Side-chain swaps in a nanobody against an ArsR-type helix-turn-helix domain

Target, a bacterial HTH arsR-type domain-containing protein: MIAQYEKLFKALGDKSRLRILKMLELRPMCVCEIRYILKLSQPTVSGHLKILKEAGLVKDKKNGLWVTYSIKKDRLNNGVLNILKNLEKDSQIRKDLKLVESISREIVSRL

Starting nanobody: EVQLVESGGGLVQAGGSLRLSCAASGRTSGLYSMGWFRQAPGKERTFVARIGWTTGSTYYADSVKGRFTISRDNAKNTVYLQMNSLKPEDTAIYYCAAPVYTDSSGYRDYWGQGTQVTVSS

Co-folded model of the target and the binder:
């Protein structure tokens, strides 16, 4: 129990991972979309996603040609999302979310 | 799977208001958010507003911020778009959209048929 909570809070202690969680609150995303918005390398983004997955915050599945990440829906994670709600006001988060609404998975997978 | 039905469109004078509704039915347990997009004649479909299903966090396109308000009623699986201070530039077909993720089918976007909003000057 306590080790699980330690892993959870450590996973939340990173700007990139907080940005990923806020984006995934809107919809599932592939690694290609996440790296496009964060402007980070694929290994770096995959590392962040592994940390989030091991903390029980996200899950992944093949969705056609892409591996798609989504928030793992449960009571604990709903509580985490509520703690993070005010991040919707953050200027970087708002920039990220604008891109989430404007990008195409098909287009960004070619970049 | 998931069906989205928009309602509330119509003709309104500039400066007026309209309220759109989008009801989701079917397998709605996988909803992440619901939102509105619009398409003006001869233009690409563009984002208007979205509301997160879990927290109710809201996100707006810059062109509508301060004038439009998105809200939800989770018990009815319905989202609303209150459109105030309408301008002729808001004239478009408004589409409801919902991303859904399930373990069996993965990620899919669902779209409604659209509802026409016309703002006369």

The site spans the target's helical residues E25, L26, L81, L97 and E101, loop residues R27, P28 and K73, and strand residues K59, K61 and S70. Numbering runs sequentially along each chain, without an antibody scheme. All structures and changes in binding are predictions, not measurements. Each round starts from the best design so far and is compared with it.

1. The nanobody's CDR1 takes S to N at position 29 and G to P at position 30, where both residues only graze target K73. The pair ranks worse and is dropped. No reliable pose emerges; proline may restrict the loop, but the swaps cannot be separated.

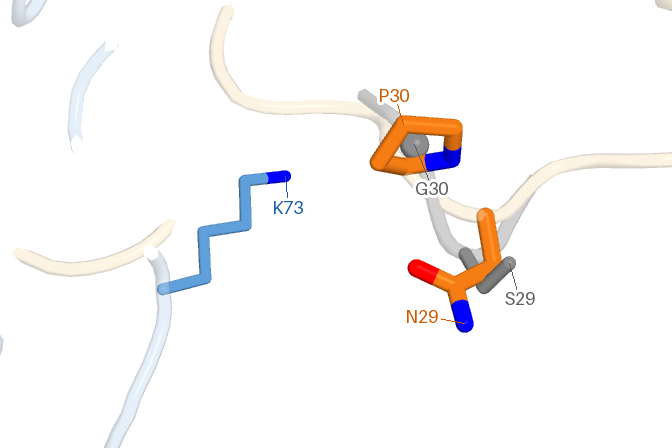
The swaps at 29 and 30, overlaid on the earlier pose near target K73, with old side chains gray, new ones orange and target residues blue. Dashes in these pictures mark polar contacts in a single prediction; only those that persist from model to model count as bonds in the text.

2. G to H at position 30 comes with S to N at position 33. S33 lies against target L26 and hydrogen-bonds to its backbone. The variant ranks far worse and cannot be placed with confidence. Asparagine may be too large for that close approach.

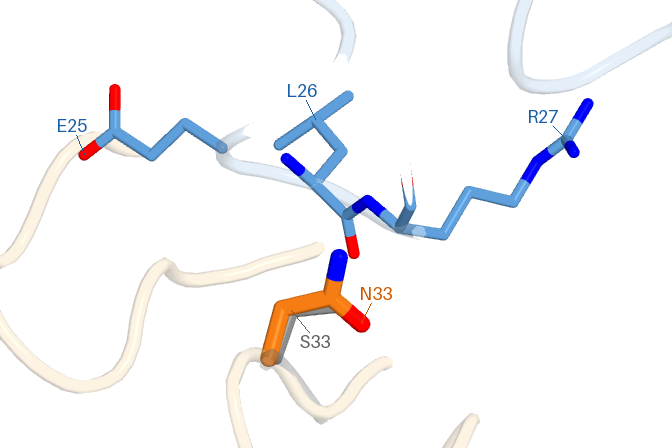
S to N at 33, overlaid on the earlier pose beside target E25, L26 and R27.

3. The swaps are T to S at position 55 in CDR2 and G to P at position 106 in CDR3. T55 hydrogen-bonds to target E25 and touches L81 and N82; G106 skims target N63. Predicted affinity is much higher, and both are carried forward. S55 keeps the E25 bond and L81 contact, while nanobody S57 gains hydrogen bonds to target K22 and the K85 backbone. Losing a methyl may let CDR2 settle closer. P106 makes no steady contact but could stiffen CDR3.

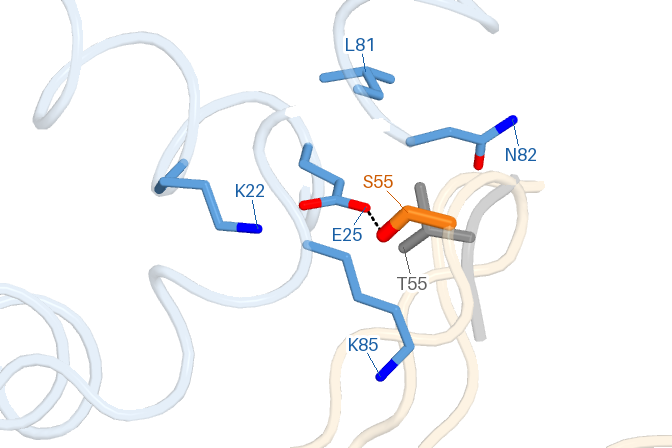
T to S at 55, among target K22, E25, L81, N82 and K85.

4. CDR3 takes P to T at position 99 and Y to F at position 101. P99 rests on target R27, and Y101 on target P28, T68 and S70. The pair is predicted to be strongly deleterious. F101 keeps those neighbors and adds K61, but T99 hardly reaches R27. CDR1 trades contacts, losing some with target K73 and L26, so the cost may extend beyond the swapped loop.

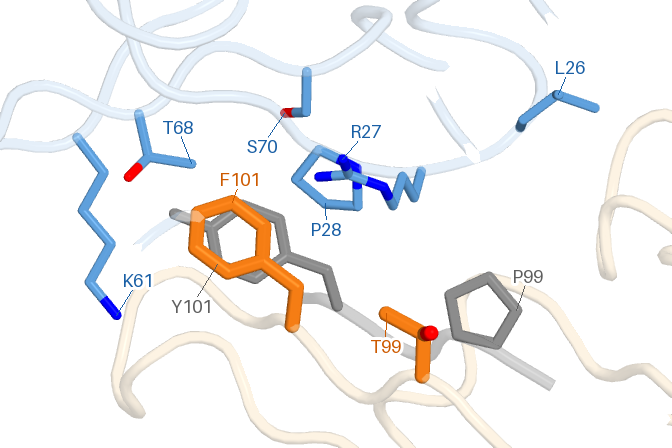
The swaps at 99 and 101, near target R27, P28, T68 and S70.

5. R to Y at position 50 accompanies S to W at position 104. R50 touches target L26 and forms a salt bridge with target E101; S104 brushes target K61. The variant is predicted to bind much more weakly. Y50 still hydrogen-bonds to target E101, and W104 remains peripheral. The lost charge pairing is the likely cost.

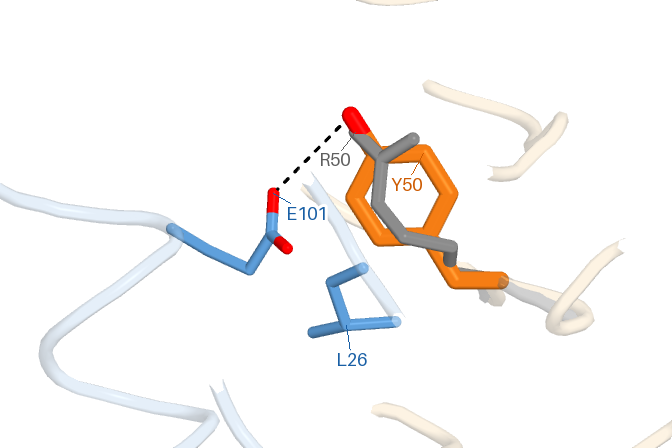
R to Y at 50, beside target L26 and E101.

6. Next come Y to E at position 101, replacing the ring against target P28, T68 and S70, and S to V at position 105, on the fringe of target K61. The pair ranks better and is kept. Nanobody E101 forms a salt bridge with target K59, which nanobody D103 gives up. V105 makes little contact, while P106 gains target T68 and the G30 backbone bonds to target K73. An acid plausibly suits this lysine-bearing strand, though neither swap is isolated.

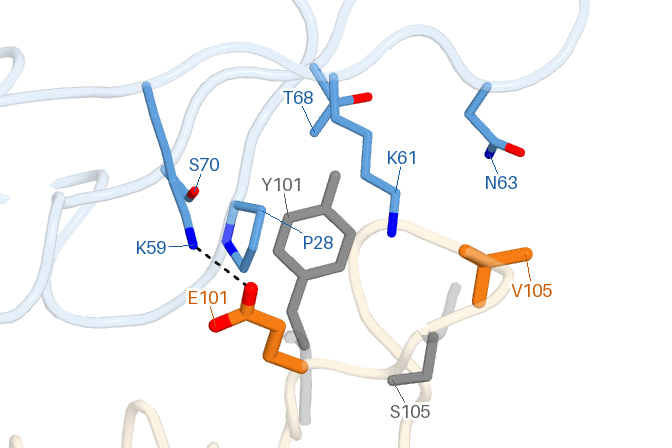
The swaps at 101 and 105, near target P28, K59, K61 and T68.

7. G to E at position 30 is paired with Y to F at position 107. G30 bonds to target K73 through its backbone, and Y107 lies on target R27 and P28. The swaps are predicted to be neutral and are not kept. Both sets of contacts survive, suggesting that the tyrosine hydroxyl is dispensable.

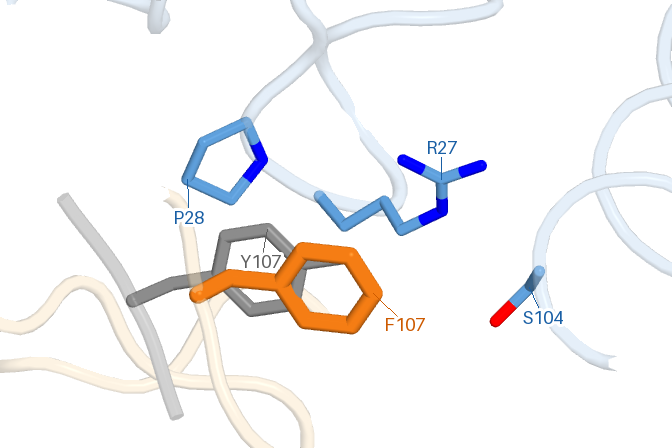
Y to F at 107, against target R27 and P28.

8. The swaps are L to I at position 31, whose backbone bonds to target K73, and G to A at position 52, just within reach of target E25 and L26. They are predicted to stabilize the complex and join the best design so far. I31 preserves the backbone bond, and A52 now rests against E25. Its methyl may fill a small gap, though I31 could also contribute.

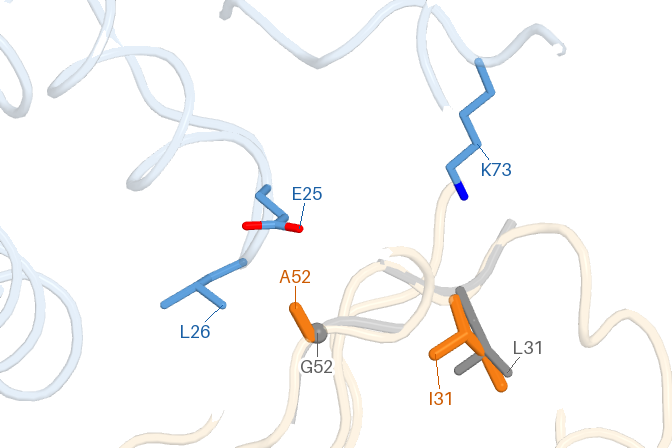
The swaps at 31 and 52, near target E25, L26 and K73.

9. S to K at position 33 replaces the partner of the target's L26 backbone, and Y to D at position 59 replaces a ring lying on target L26, E88 and L97. The result ranks far worse, with no trustworthy pose. Both swaps put charge beside target leucines, probably a poor match.

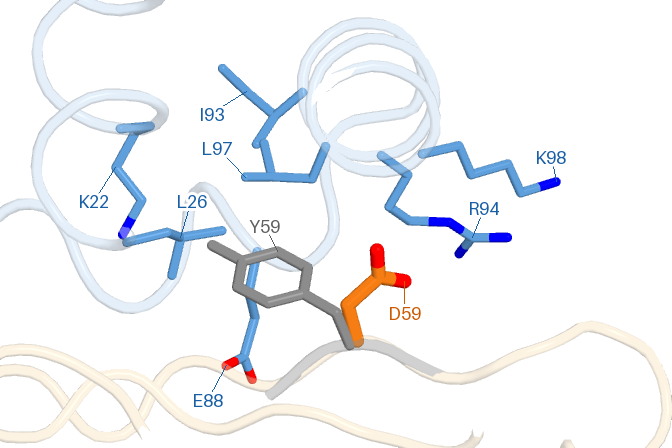
Y to D at 59, overlaid on the earlier pose near target L26, E88 and L97.

10. T to S at position 58 comes with P to A at position 99. The T58 backbone bonds to target E88, and P99 touches target R27. Predicted affinity is about unchanged, so neither is kept. S58 retains its bond. A99 largely lets go of R27, but nanobody Y107 gains a hydrogen bond there, perhaps compensating.

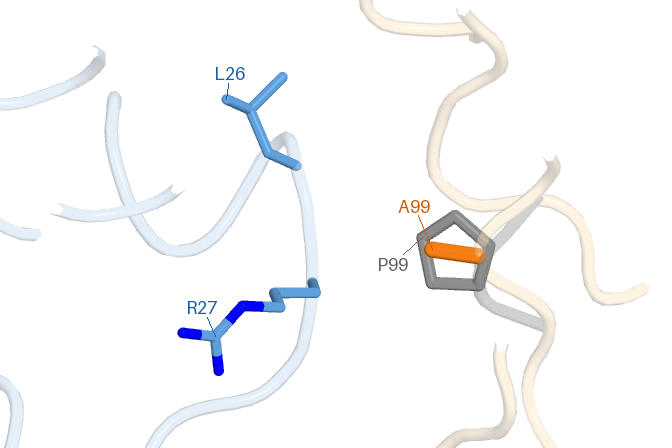
P to A at 99, near target L26 and R27.

11. CDR2 takes S to D at position 55, the hydrogen-bond partner of target E25, and Y to L at position 59, the ring on target L26 and L97. The pair is predicted to be strongly deleterious, and its placement is uncertain. Aspartate would likely repel E25, and leucine may cover the patch less well than a ring.

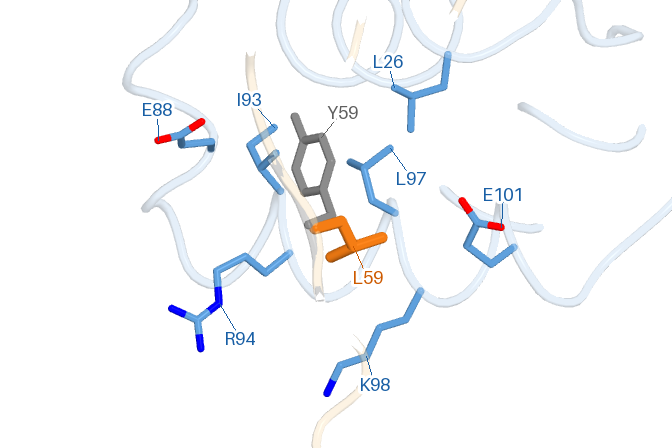
Y to L at 59, overlaid on the earlier pose near target L26, E88 and L97.

12. S to T at position 55 restores the original residue beside target E25 and L81, while Y to Q at position 107 replaces the ring on target R27 and P28. The variant ranks worse. T55 regains N82, but nanobody S57 loses its bond to the target's K85 backbone, echoing round 3 in reverse. Q107 touches only P28. Either loss could matter.

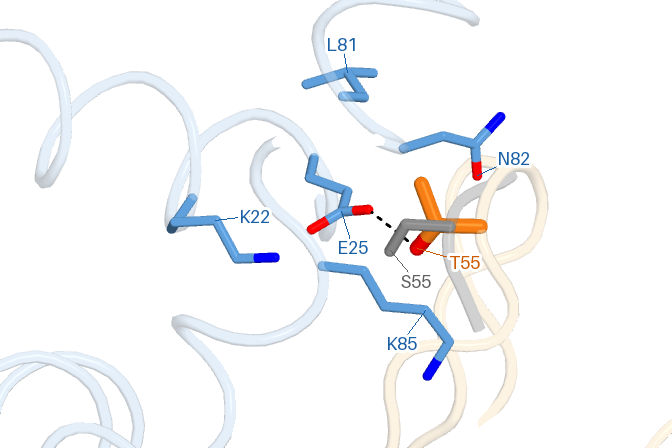
S to T at 55, among target K22, E25, L81, N82 and K85.

13. Y to F at position 32 is combined with S to W at position 104. Y32 contacts target R27, P28, S70 and K73; S104 skims target K61. The variant ranks about level and is set aside. F32 keeps the same neighbors, so the ring seems sufficient. W104 again makes little contact, and its tolerance here points to the loss of R50 in round 5.

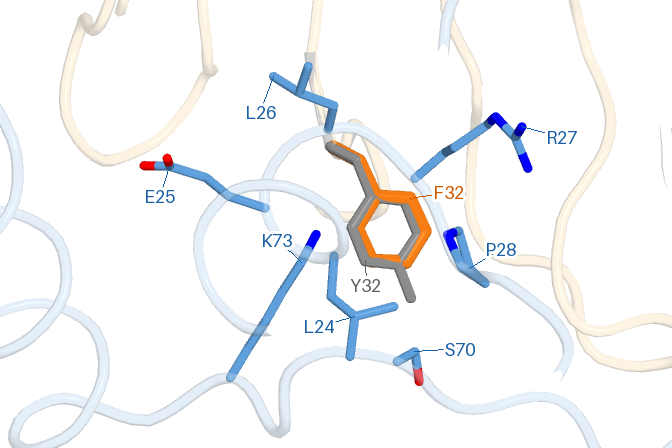
Y to F at 32, among target R27, P28, S70 and K73.

14. CDR3 takes T to L at position 102, at the edge of target K61, and Y to L at position 107, over target R27 and P28. Predicted affinity is lower. L102 gains a backbone bond to K61, but L107 loses R27 and nanobody E101 loses its salt bridge to target K59. As with glutamine, a nonaromatic residue at 107 seems unable to span both loop residues.

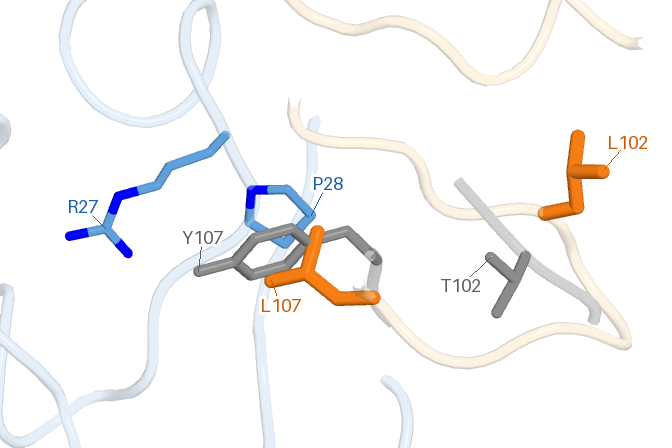
The swaps at 102 and 107, with target R27 and P28.

15. S to P at position 33 and Y to R at position 59 alter two residues that touch target L26. The variant ranks far worse, and its pose is unreliable. Proline cannot donate a hydrogen bond to the L26 backbone, and arginine would sit near target R94 and K98, so either could be responsible.

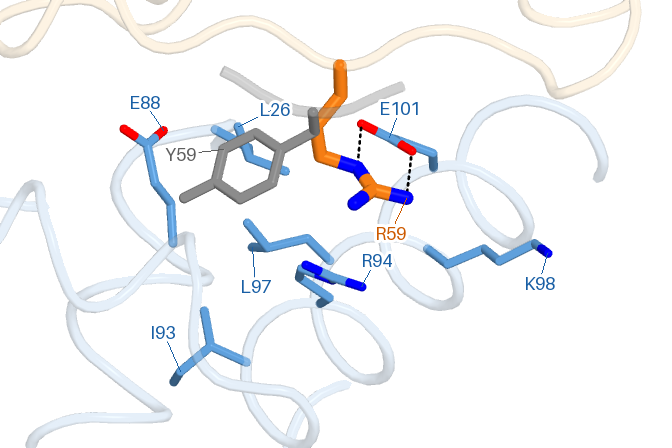
Y to R at 59, near target L26, R94, L97 and K98.

16. S to W at position 55 replaces the hydroxyl bonded to target E25, and Y to F at position 59 alters the ring on target L26, E88 and L97. The pair is predicted to destabilize the complex. W55 spreads toward target I71 and K73 and bonds to N78 instead of E25, while nanobody T54 loses target N78 and L81. F59 leaves L26 and E88 for R94, K98 and E101, keeping L97. The added bulk may displace CDR2.

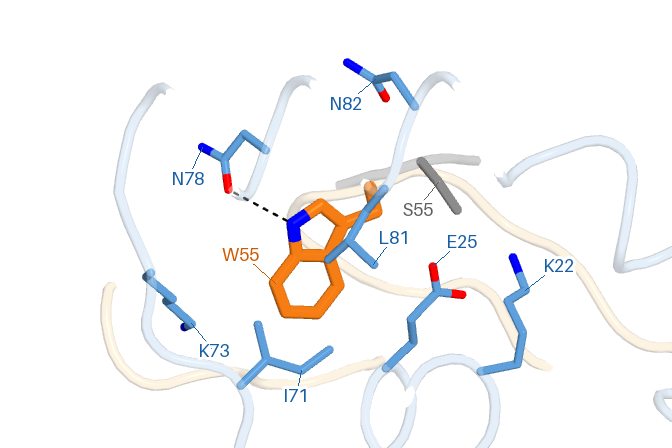
S to W at 55, among target E25, I71, K73, N78 and L81.

The best design overall comes from round 8 and carries I31, A52, S55, E101, V105 and P106. It ranks far better than the start, with a confidently modelled interface.

Final nanobody: EVQLVESGGGLVQAGGSLRLSCAASGRTSGIYSMGWFRQAPGKERTFVARIAWTSGSTYYADSVKGRFTISRDNAKNTVYLQMNSLKPEDTAIYYCAAPVETDSVPYRDYWGQGTQVTVSS

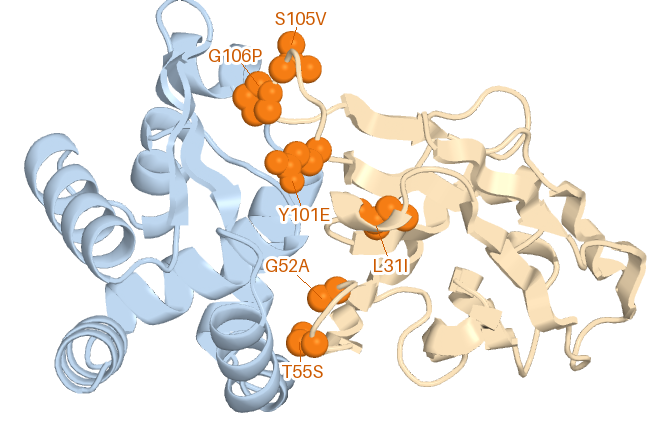
The final complex, target pale blue and nanobody pale orange, with side chains that differ from the start as orange spheres.

The predictions favor a nanobody that surrounds target L26 with a small hydrogen-bond donor at 33, arginine at 50 paired with target E101, and tyrosine at 59 reaching target L97. Near target E25 they favor small residues, serine at 55 and alanine at 52, with S57 bonding to target K22 and K85. Target R27 and P28 suit aromatic rings at 32 and 107, with or without a hydroxyl. An acid at 101 complements target K59, and the CDR1 backbone holds target K73. Since swaps came in pairs, each preference is an inference. The predictions argue against bulk or negative charge at 55, losing the positive charge at 50, nonaromatic residues at 107, and replacing S33 or Y59.